Substitutions in an antibody Fv directed at a DUF4789 domain-containing protein

The surface that this antibody Fv covers on its target, a DUF4789 domain-containing protein, is built from strands and loops, with valine, proline and leucine side chains lying among charged and polar ones. All structures and binding effects described here are computed predictions and are not experimental measurements.

Target sequence: MANKQNRQPVYIPSICPENELLYPGDQADDWICDCRPGHLYHPTTDKCWPAYREGPCGSGQYIVLPDNSSVPVCVRNPCLVEGFVVWNGKCEVLGNSCGEKFPISLLSIDAVTLKVACVRLDEVESRFSLNVQSTCLAGSKRNIKSKC

Starting Fv: VH: EVQLVESGPALVKPTQTLTLTCSFSGFSLSTSDFVVSWIRQPPGKALEWLALIDQVLETLYITYSSSLKTRLTISKDTSKSQVVLTMTNMDPVDTATYYCAREYVDYDTGDRALDLWGRGTLVTVSS VL: QPVLTQPPSASGTPGQRVTISCSGSSSNLERTTVSWYQQVPGTAPKLLIYGNSKRPSGVPDRFSGSKSATSASLAISGLQSEDEADYYCAAALVGGDVFWVFGGGTKLTVL

This is the structural model for those sequences.
């Protein structure tokens, strides 16, 4: 508990699986692997997958976190095409610019809500959003495995 | 077994609003994902797609034919297991058989098709 | 609005093979799959082919489909008198919204 606030999540390729980062654990020098921001732990494949992308799902589907659930599901993509999501009633491509031209925002996945949002470019991999992981975020590996 | 049945008035006067319902049996609109379209066919003419309603989890996604967008409204009535189409300002050229159809999605390939159609309901628009 | 173009009519004699074309632009057809519908006069359309070439259960194997970048084709081999009907191609497209487009239909006559 005492060390979490002073340490930052890190990417170390050989330590954590793909799409995971090394987060501070509850004890001094304790580190745990969990999903990157905007990613969801899928128990069946034991992997983290980016939200609103095909990932472990079949064609025409993408992985999402339902409201009031901690476990993601595969659902039909209403836009048909991989990489498209509904934004403001239209099918838009994830990664497109949105909102104000300065500072630049991209259509991405909110690190806290795990929903499609217009996210400032400097916040896309925000370390501040990663610190919310100490709250046992729904859709995380820790939450789904009951290790919070 | 899943069935769709269209219902609505057989005769509508010009300028009136048409309301059609597509009733489902053997399928739950409250918890099931679905896609339903409305299609019309004037006598002796081609099929014309009008609108769709796509439910994914609890979220509805709605699309209208661009040429008729200002006249159409599609909605769901979960308590009655119905999809409802409203078309304003009817004109004799809108005389047609109106169909509702359910979309099948092949989740292995993403292929889409209208696999289940209602029998259709003829709507005549005349004075 | 995208357009799918079909010949207005086609004909054949029993036992023959008949093809019905469905043409669009490469931007319309290249990233989507085509479905085909049979409509016997006085009835609702019935799904015949989906995913360019797949048959639903209950559709005879004498019906087949194919697709290129700009066109799709429905083939009926061993033509039978009950195949006399209207045939429509269709696709679900993305252009800001998701929508369906039907071809103009082909009236098949069995001579």
């Amino acid at each position: 508990m005492a060390n979490k606030q002073n340490r930052q999540p890190v990417y170390i390729p050989s330590i954590c699986p793909e799409n995971e980062l090394l987060y501070p654990g509850d004890q001094a020098d304790d580190w745990i692997c969990d999903c990157r921001p905007g990613h969801l732990y899928h128990p069946t494949t034991d992997k983290c997958w980016p939200a609103y992308r095909e990932g472990p799902c079949g064609s025409g589907q993408y992985i999402v976190l339902p409201d009031n659930s901690s476990v993601p599901v595969c659902v039909r993509n209403p836009c048909l095409v991989e990489g498209f999501v509904v934004w403001n009633g239209k099918c838009e491509v994830l990664g497109n610019s949105c909102g104000e031209k300065f500072p630049i925002s991209l259509l991405s996945i909110d690190a806290v809500t795990l929903k499609v949002a217009c996210v400032r470019l400097d916040e896309v991999e925000s370390r501040f959003s990663l610190n919310v992981q100490s709250t046992c975020l729904a859709g995380s590996k820790r939450n789904i495995k009951s290790k919070c | 077994e899943v069935q769709l049945v269209e219902s609505g008035p057989a005769l509508v006067k010009p300028t009136q609003t048409l309301t059609l319902t597509c009733s489902f049996s053997g399928f739950s609109l409250s918890t099931s994902d679905f896609v339903v379209s409305w299609i019309r066919q004037p006598p002796g003419k081609a099929l014309e797609w009008l609108a769709l309603i796509d439910q994914v989890l609890e979220t509805l996604y709605i699309t209208y034919s661009s040429s008729l967008k200002t006249r159409l409204t599609i909605s769901k009535d979960t308590s009655k297991s119905q999809v409802v189409l409203t078309m304003t300002n009817m004109d004799p050229v809108d005389t047609a058989t109106y169909y509702c159809a359910r979309e099948y999605v092949d989740y292995d390939t993403g292929d889409r098709a209208l696999d289940l159609w209602g029998r259709g309901t003829l709507v005549t628009v005349s004075s | 609005q995208p357009v799918l173009t079909q010949p207005p009519s086609a004909s054949g004699t029993p036992g023959q093979r008949v093809t019905i074309s469905c043409s669009g632009s490469s931007s319309n057809l290249e990233r989507t799959t085509v479905s085909w519908y049979q409509q016997v006069p006085g009835t609702a359309p019935k799904l015949l082919i989906y995913g360019n070439s797949k048959r639903p259960s209950g559709v005879p194997d004498r019906f087949s489909g194919s697709k290129s970048a700009t066109s799709a084709s429905l083939a009926i081999s061993g033509l039978q008198s009950e195949d006399e009907a209207d045939y429509y191609c269709a696709a679900a497209l993305v252009g800001g919204d998701v929508f369906w487009v039907f071809g103009g239909g082909t009236k098949l006559t069995v001579l």

Residues are numbered sequentially along each chain, not by an antibody numbering scheme. Each round modifies the baseline, meaning the best design so far, and is compared with it.

In round 1, the heavy-chain Asp54→Lys variant is predicted to be a far weaker binder than the starting design. The original aspartate, in CDR-H2, forms a salt bridge with target Arg76. Lysine would put a positive charge opposite that arginine, which probably explains the loss, although the variant cannot be placed reliably on the target. The starting design remains the baseline.

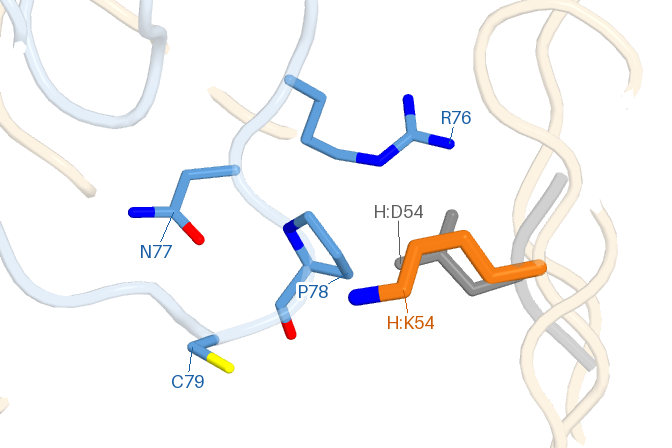
Heavy-chain Asp54→Lys near target Arg76 and Pro78, with the variant overlaid on the earlier pose, the old side chain gray, the new one orange and target residues blue. Only one of the repeated predictions is pictured each time, with dashes for its possible hydrogen bonds; the text goes by what most predictions agree on, which may be fewer bonds.

In round 2, with heavy-chain Thr59→Val, the Fv's modelled hold on the target is stronger. This CDR-H2 threonine makes no lasting contact, whereas valine rests against target Val86. Exchanging a hydroxyl for a methyl group plausibly suits that nonpolar neighbor. Elsewhere, heavy-chain Glu58 gains a salt bridge with target Lys115, while backbone hydrogen bonds to target Ser59 and Cys91 disappear. The substitution is carried forward.

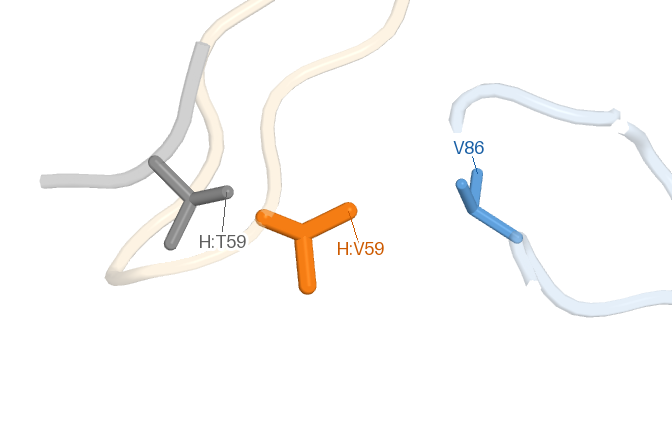
Heavy-chain Thr59→Val beside target Val86.

In the presence of heavy-chain Glu58→Phe, in round 3, predicted binding appears diminished. The CDR-H2 glutamate pairs with target Lys115, although it also lies near the negative charge of target Asp67. Phenylalanine contacts both residues but cannot form a salt bridge, suggesting that the charge pair is worth more than the added packing. The glutamate stays.

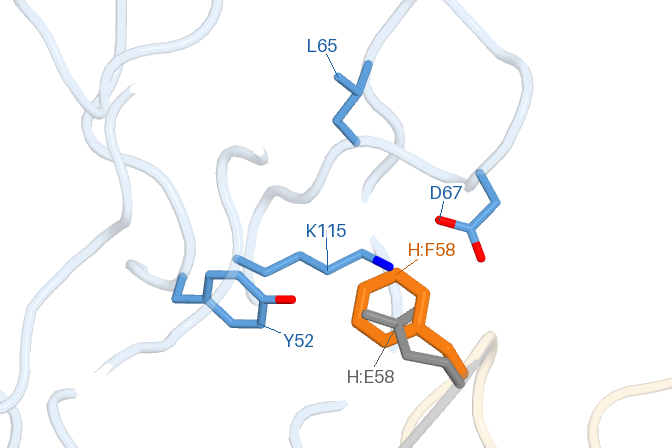
Heavy-chain Glu58→Phe with target Tyr52, Asp67 and Lys115.

Round 4 combines heavy-chain Phe34→Asp + Gly110→Leu, giving a stronger predicted binder than the baseline. In CDR-H1, position 34 loses its backbone hydrogen bond to target Arg76. In CDR-H3, leucine packs against target Ser59, which glycine only grazed. The Fv also shifts, and heavy-chain Val105 takes over from light-chain Val94 against target Leu80. The new packing may help, but neither substitution can be credited separately. Both enter the baseline.

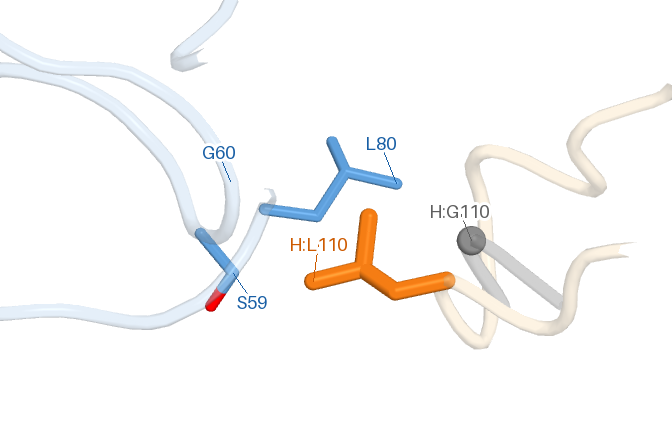
Heavy-chain Gly110→Leu near target Ser59, Gly60 and Leu80, with the earlier binder overlaid on the new pose.

In the heavy-chain Leu57→Arg + Tyr61→Gly variant of round 5, the computed hold on the target is far weaker. These CDR-H2 positions normally cover nonpolar surface, the leucine lying on target Pro66 and Val75 and the tyrosine on target Pro78 and Val86. No dependable bound arrangement emerges for the variant. Adding charge at one patch while uncovering the other is a likely cause, and the pair is discarded.

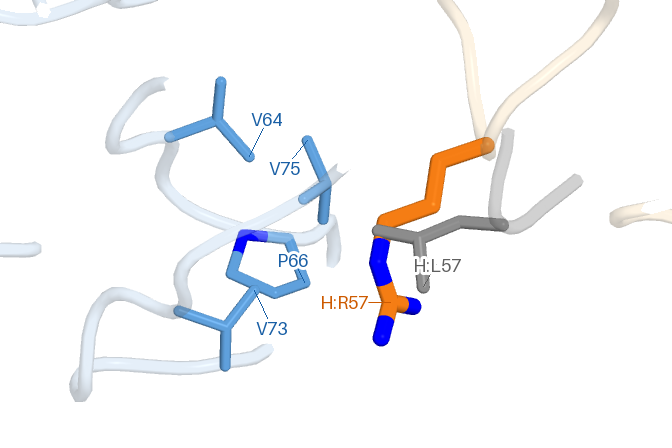
Heavy-chain Leu57→Arg with target Val64, Pro66, Val73 and Val75.

With heavy-chain Leu57→Ile + Leu110→Met, in round 6, modelled binding appears reduced. Isoleucine keeps the contacts with target Pro66 and Val75. Methionine reaches beyond target Ser59 to Gly60 and Leu80, while heavy-chain Val105 loses its contact with that leucine. These contacts do not clearly explain the decline, and the baseline is retained.

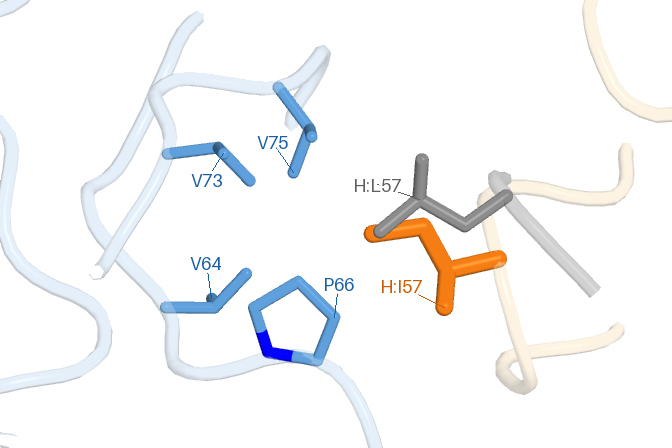
Heavy-chain Leu57→Ile with target Val64, Pro66, Val73 and Val75.

The round 7 variant, heavy-chain Tyr61→Phe + Arg112→Tyr with light-chain Val94→Ile + Asp97→Thr, is predicted to bind far more weakly than the baseline. The new heavy-chain residues preserve packing on target Pro78, Val86 and Leu80, and the light-chain isoleucine just reaches target Cys79 and Leu80. The evident loss is the salt bridge from light-chain Asp97, in CDR-L3, to target Lys90. It is a plausible cause, though not an isolated one. None of the substitutions is kept.

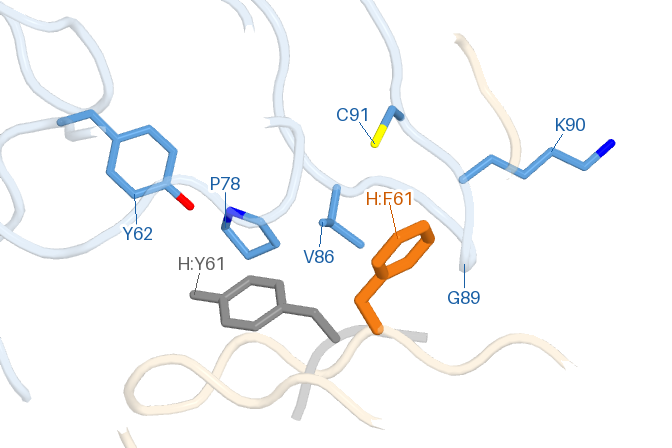
Heavy-chain Tyr61→Phe with target Pro78, Val86, Gly89 and Cys91.

In round 8, heavy-chain Leu57→Phe + Leu110→Pro leaves the predicted hold essentially unchanged. Phenylalanine extends the contact with target Pro66 and Val75 to Val64 and Val73, while proline largely withdraws from target Ser59. A gain and a loss may cancel, or both substitutions may matter little. The baseline keeps its leucines.

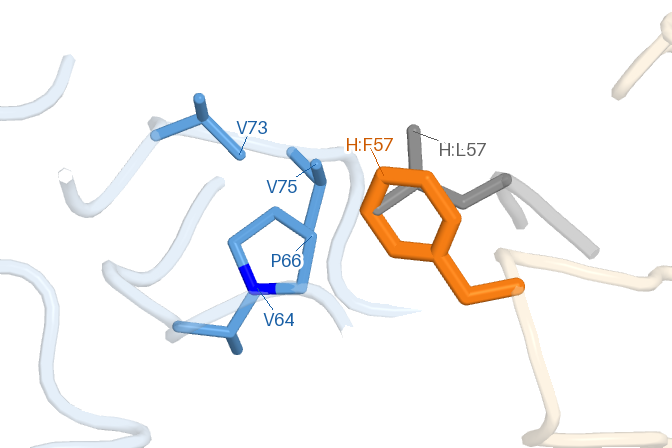
Heavy-chain Leu57→Phe with target Val64, Pro66, Val73 and Val75.

In the presence of heavy-chain Asp34→Phe + light-chain Val94→Ala, in round 9, computed binding appears greatly diminished. Neither position engages the target consistently in the baseline. Afterwards the restored phenylalanine only brushes target Arg76, and the CDR-L3 alanine has no persistent partner. The contacts do not account for so large a drop, and the pair is set aside.

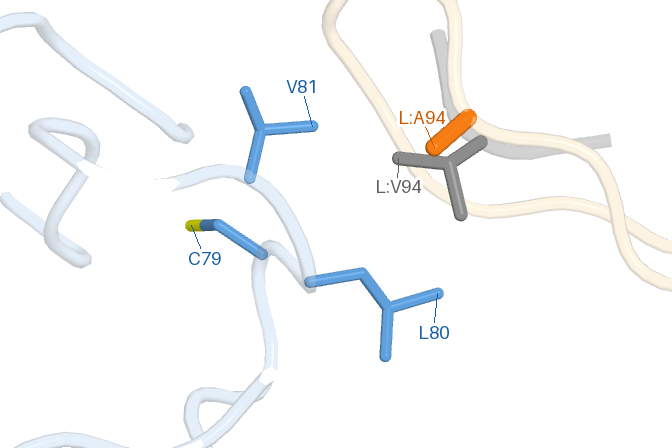
Light-chain Val94→Ala near target Cys79, Leu80 and Val81, with the earlier binder overlaid on the new pose.

The round 10 variant, heavy-chain Tyr61→Leu + Tyr107→Glu with light-chain Arg31→Lys + Ala92→Leu, is a stronger predicted binder than the baseline. Heavy-chain Leu61 retains target Pro78 and Val86 and adds Lys90 and Cys91, whereas heavy-chain Glu107 gives up the tyrosine's packing on target Arg76. Light-chain Leu92 now grazes target Leu80, and light-chain position 31, in CDR-L1, remains without a regular contact.

The Fv shifts as well. Heavy-chain Ile62, in the framework, gains a backbone hydrogen bond with target Gly89, and light-chain Val94 returns to target Leu80 as heavy-chain Val105 and Arg112 leave it. The benefit may come from this overall reseating and cannot be assigned to one substitution. All four are carried forward.

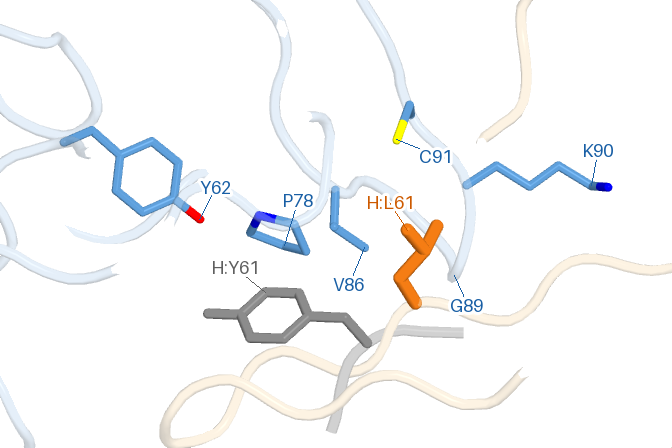
Heavy-chain Tyr61→Leu with target Pro78, Val86, Gly89, Lys90 and Cys91.

In round 11, with heavy-chain Asp54→Trp + Val56→Ile + Val105→Tyr and light-chain Val94→Leu, the modelled hold is far weaker. In the baseline, heavy-chain Asp54 pairs with target Arg76, which heavy-chain Val105 lightly touches. Heavy-chain Val56 covers target Val75 and Pro78, and light-chain Val94 meets target Leu80. The variant's placement is too uncertain to define new contacts. Loss of the salt bridge would fit round 1, but every replacement is also larger, so crowding may contribute. The baseline stands.

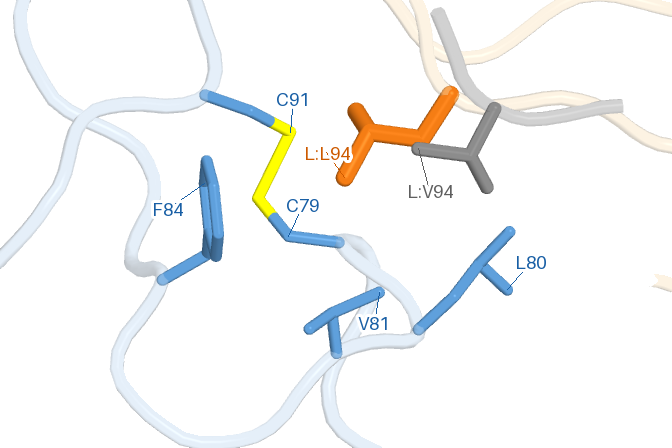
Light-chain Val94→Leu with target Cys79, Leu80, Val81 and Phe84.

With heavy-chain Leu61→Tyr + Thr109→Gly and light-chain Lys54→Asn + Leu93→Ile, in round 12, predicted binding appears unaffected. Tyrosine covers much the same surface as leucine, glycine skims target Ser59, and neither light-chain position has a stable contact before or after. The backbone hydrogen bond to target Gly89 is lost, while light-chain Asp97 gains one to the backbone of target Cys91, perhaps an even exchange. The variant is not adopted.

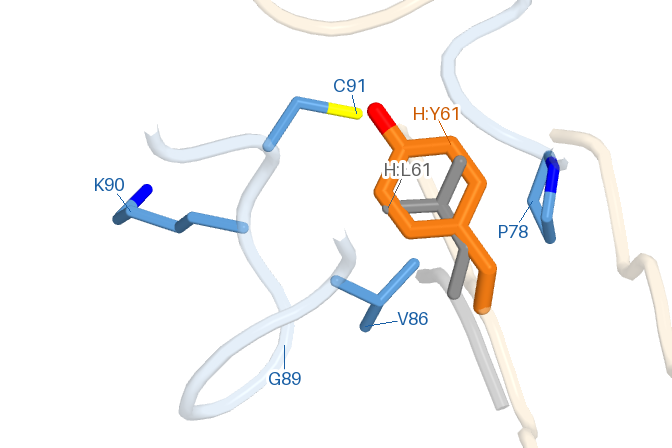
Heavy-chain Leu61→Tyr with target Pro78, Val86, Gly89, Lys90 and Cys91.

The heavy-chain Asp34→Phe + Leu61→Tyr variant of round 13 is about equal to the baseline in computed binding. Position 34 stays disengaged, and tyrosine meets the same target residues as leucine, although the hydrogen bond to target Gly89 again disappears. This suggests that leucine alone does not explain round 10. It also hints that the loss in round 9 involves light-chain Val94→Ala or depends on the earlier pose. The baseline is unchanged.

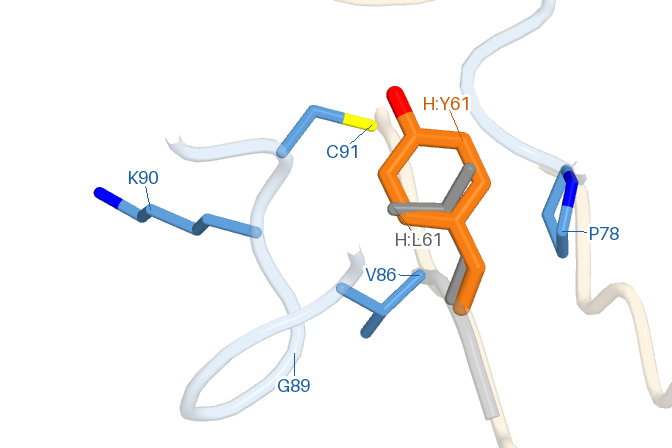
Heavy-chain Leu61→Tyr beside target Pro78, Val86, Lys90 and Cys91.

In the heavy-chain Leu57→Pro + Leu110→Ile variant of round 14, the expected hold on the target is far weaker. Isoleucine contacts target Gly60, as the baseline leucine now does. Proline, however, loses target Pro66 and Val75, and neighboring heavy-chain Val56 also leaves that valine. Proline restricts the backbone and may distort CDR-H2, making it the likelier cause. Neither substitution is retained.

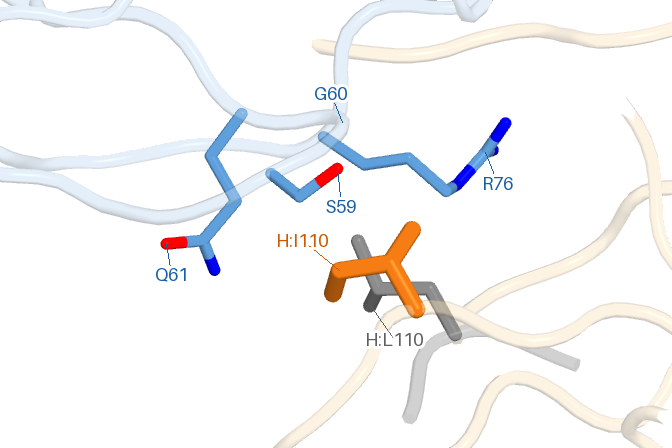
Heavy-chain Leu110→Ile with target Ser59, Gly60, Gln61 and Arg76.

In the presence of heavy-chain Leu57→Ile alone, in round 15, modelled binding appears unaffected. Isoleucine keeps target Pro66 but loses Val75, while heavy-chain Val56 gains contact with target Arg76. The site therefore seems to tolerate a similar nonpolar side chain. This points toward the methionine in round 6, although the baseline has since changed. Leucine stays.

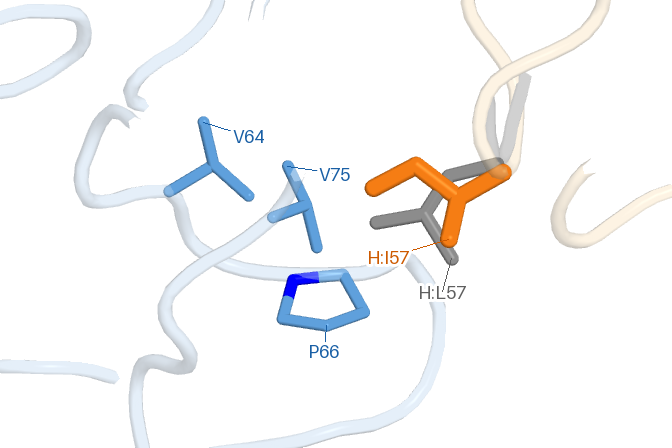
Heavy-chain Leu57→Ile with target Val64, Pro66 and Val75.

In round 16, the heavy-chain Asp33→Tyr variant is no different from the baseline in predicted binding. The CDR-H1 aspartate has no regular partner, and tyrosine only skims target Val75 and Arg76, probably too lightly to matter. It is not carried forward.

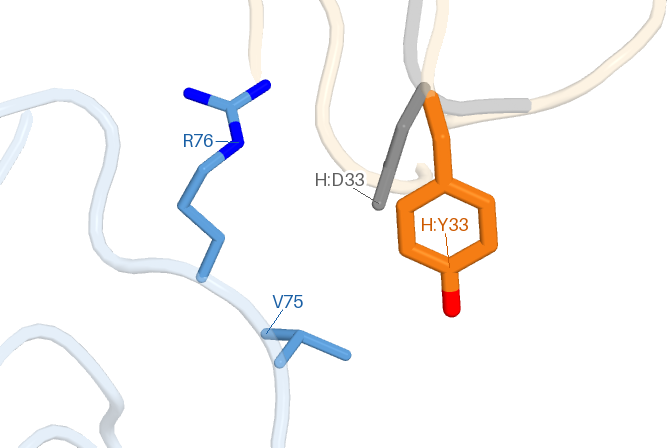
Heavy-chain Asp33→Tyr near target Val75 and Arg76.

In round 17, with heavy-chain Glu58→Asp, the computed hold is about the same. The shorter acid still forms the salt bridge with target Lys115 and still lies near target Asp67. Together with round 3, this suggests that charge matters more here than side-chain length. The baseline keeps glutamate.

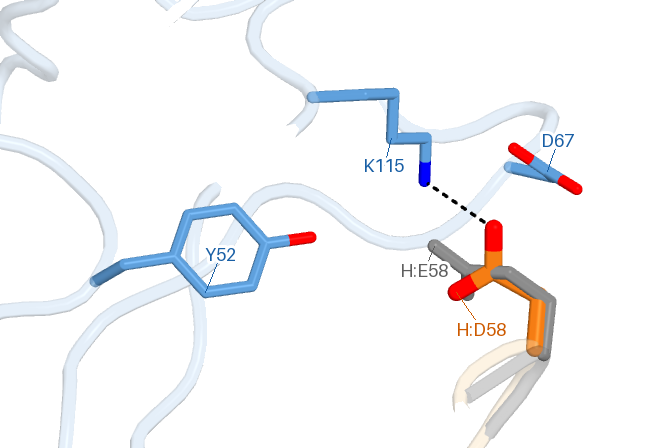
Heavy-chain Glu58→Asp with target Tyr52, Asp67 and Lys115.

The best design overall is that of round 10, which has a confidently modelled interface and is predicted to bind far better than the starting Fv. It carries heavy-chain Phe34→Asp + Thr59→Val + Tyr61→Leu + Tyr107→Glu + Gly110→Leu and light-chain Arg31→Lys + Ala92→Leu.

Final Fv: VH: EVQLVESGPALVKPTQTLTLTCSFSGFSLSTSDDVVSWIRQPPGKALEWLALIDQVLEVLLITYSSSLKTRLTISKDTSKSQVVLTMTNMDPVDTATYYCAREYVDEDTLDRALDLWGRGTLVTVSS VL: QPVLTQPPSASGTPGQRVTISCSGSSSNLEKTTVSWYQQVPGTAPKLLIYGNSKRPSGVPDRFSGSKSATSASLAISGLQSEDEADYYCAALLVGGDVFWVFGGGTKLTVL

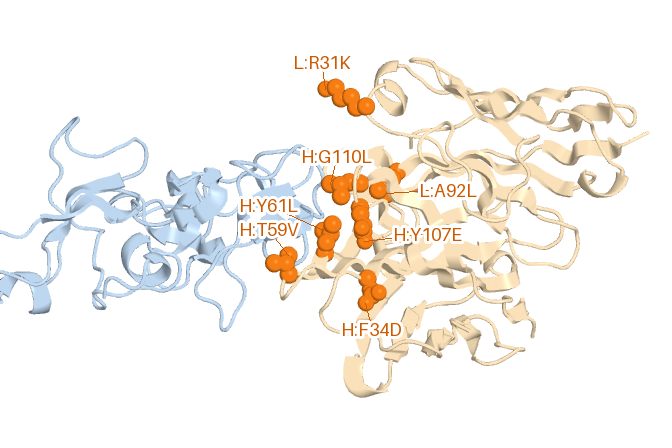
The whole final complex, with the target pale blue, the Fv pale orange and side chains that differ from the start shown as orange spheres.

The predictions favor an interface carried mainly by CDR-H2, with acids facing the target's basic residues: heavy-chain Asp54 opposite target Arg76, and glutamate or aspartate at heavy-chain 58 opposite target Lys115. Around these, they favor nonpolar packing. Valine at heavy-chain 59, against target Val86, is the only improvement traced to a single substitution. Heavy-chain Val56 covers target Val75 and Pro78. Heavy-chain 57 accepts leucine, isoleucine and possibly phenylalanine at target Pro66, and heavy-chain 61 accepts leucine or tyrosine over target Pro78 and Val86.

Further contact comes from heavy-chain Leu110 at target Gly60 and from light-chain Val94 and Val98 at target Leu80. Light-chain Asp97 seems prudent to keep, although its salt bridge is absent from the final model. The predictions argue against removing the CDR-H2 acids and, on evidence from combined substitutions only, against arginine or proline at heavy-chain 57, glycine at heavy-chain 61, methionine at heavy-chain 110 and replacing light-chain Val94. They do not reliably reward a side chain simply for touching more of the target.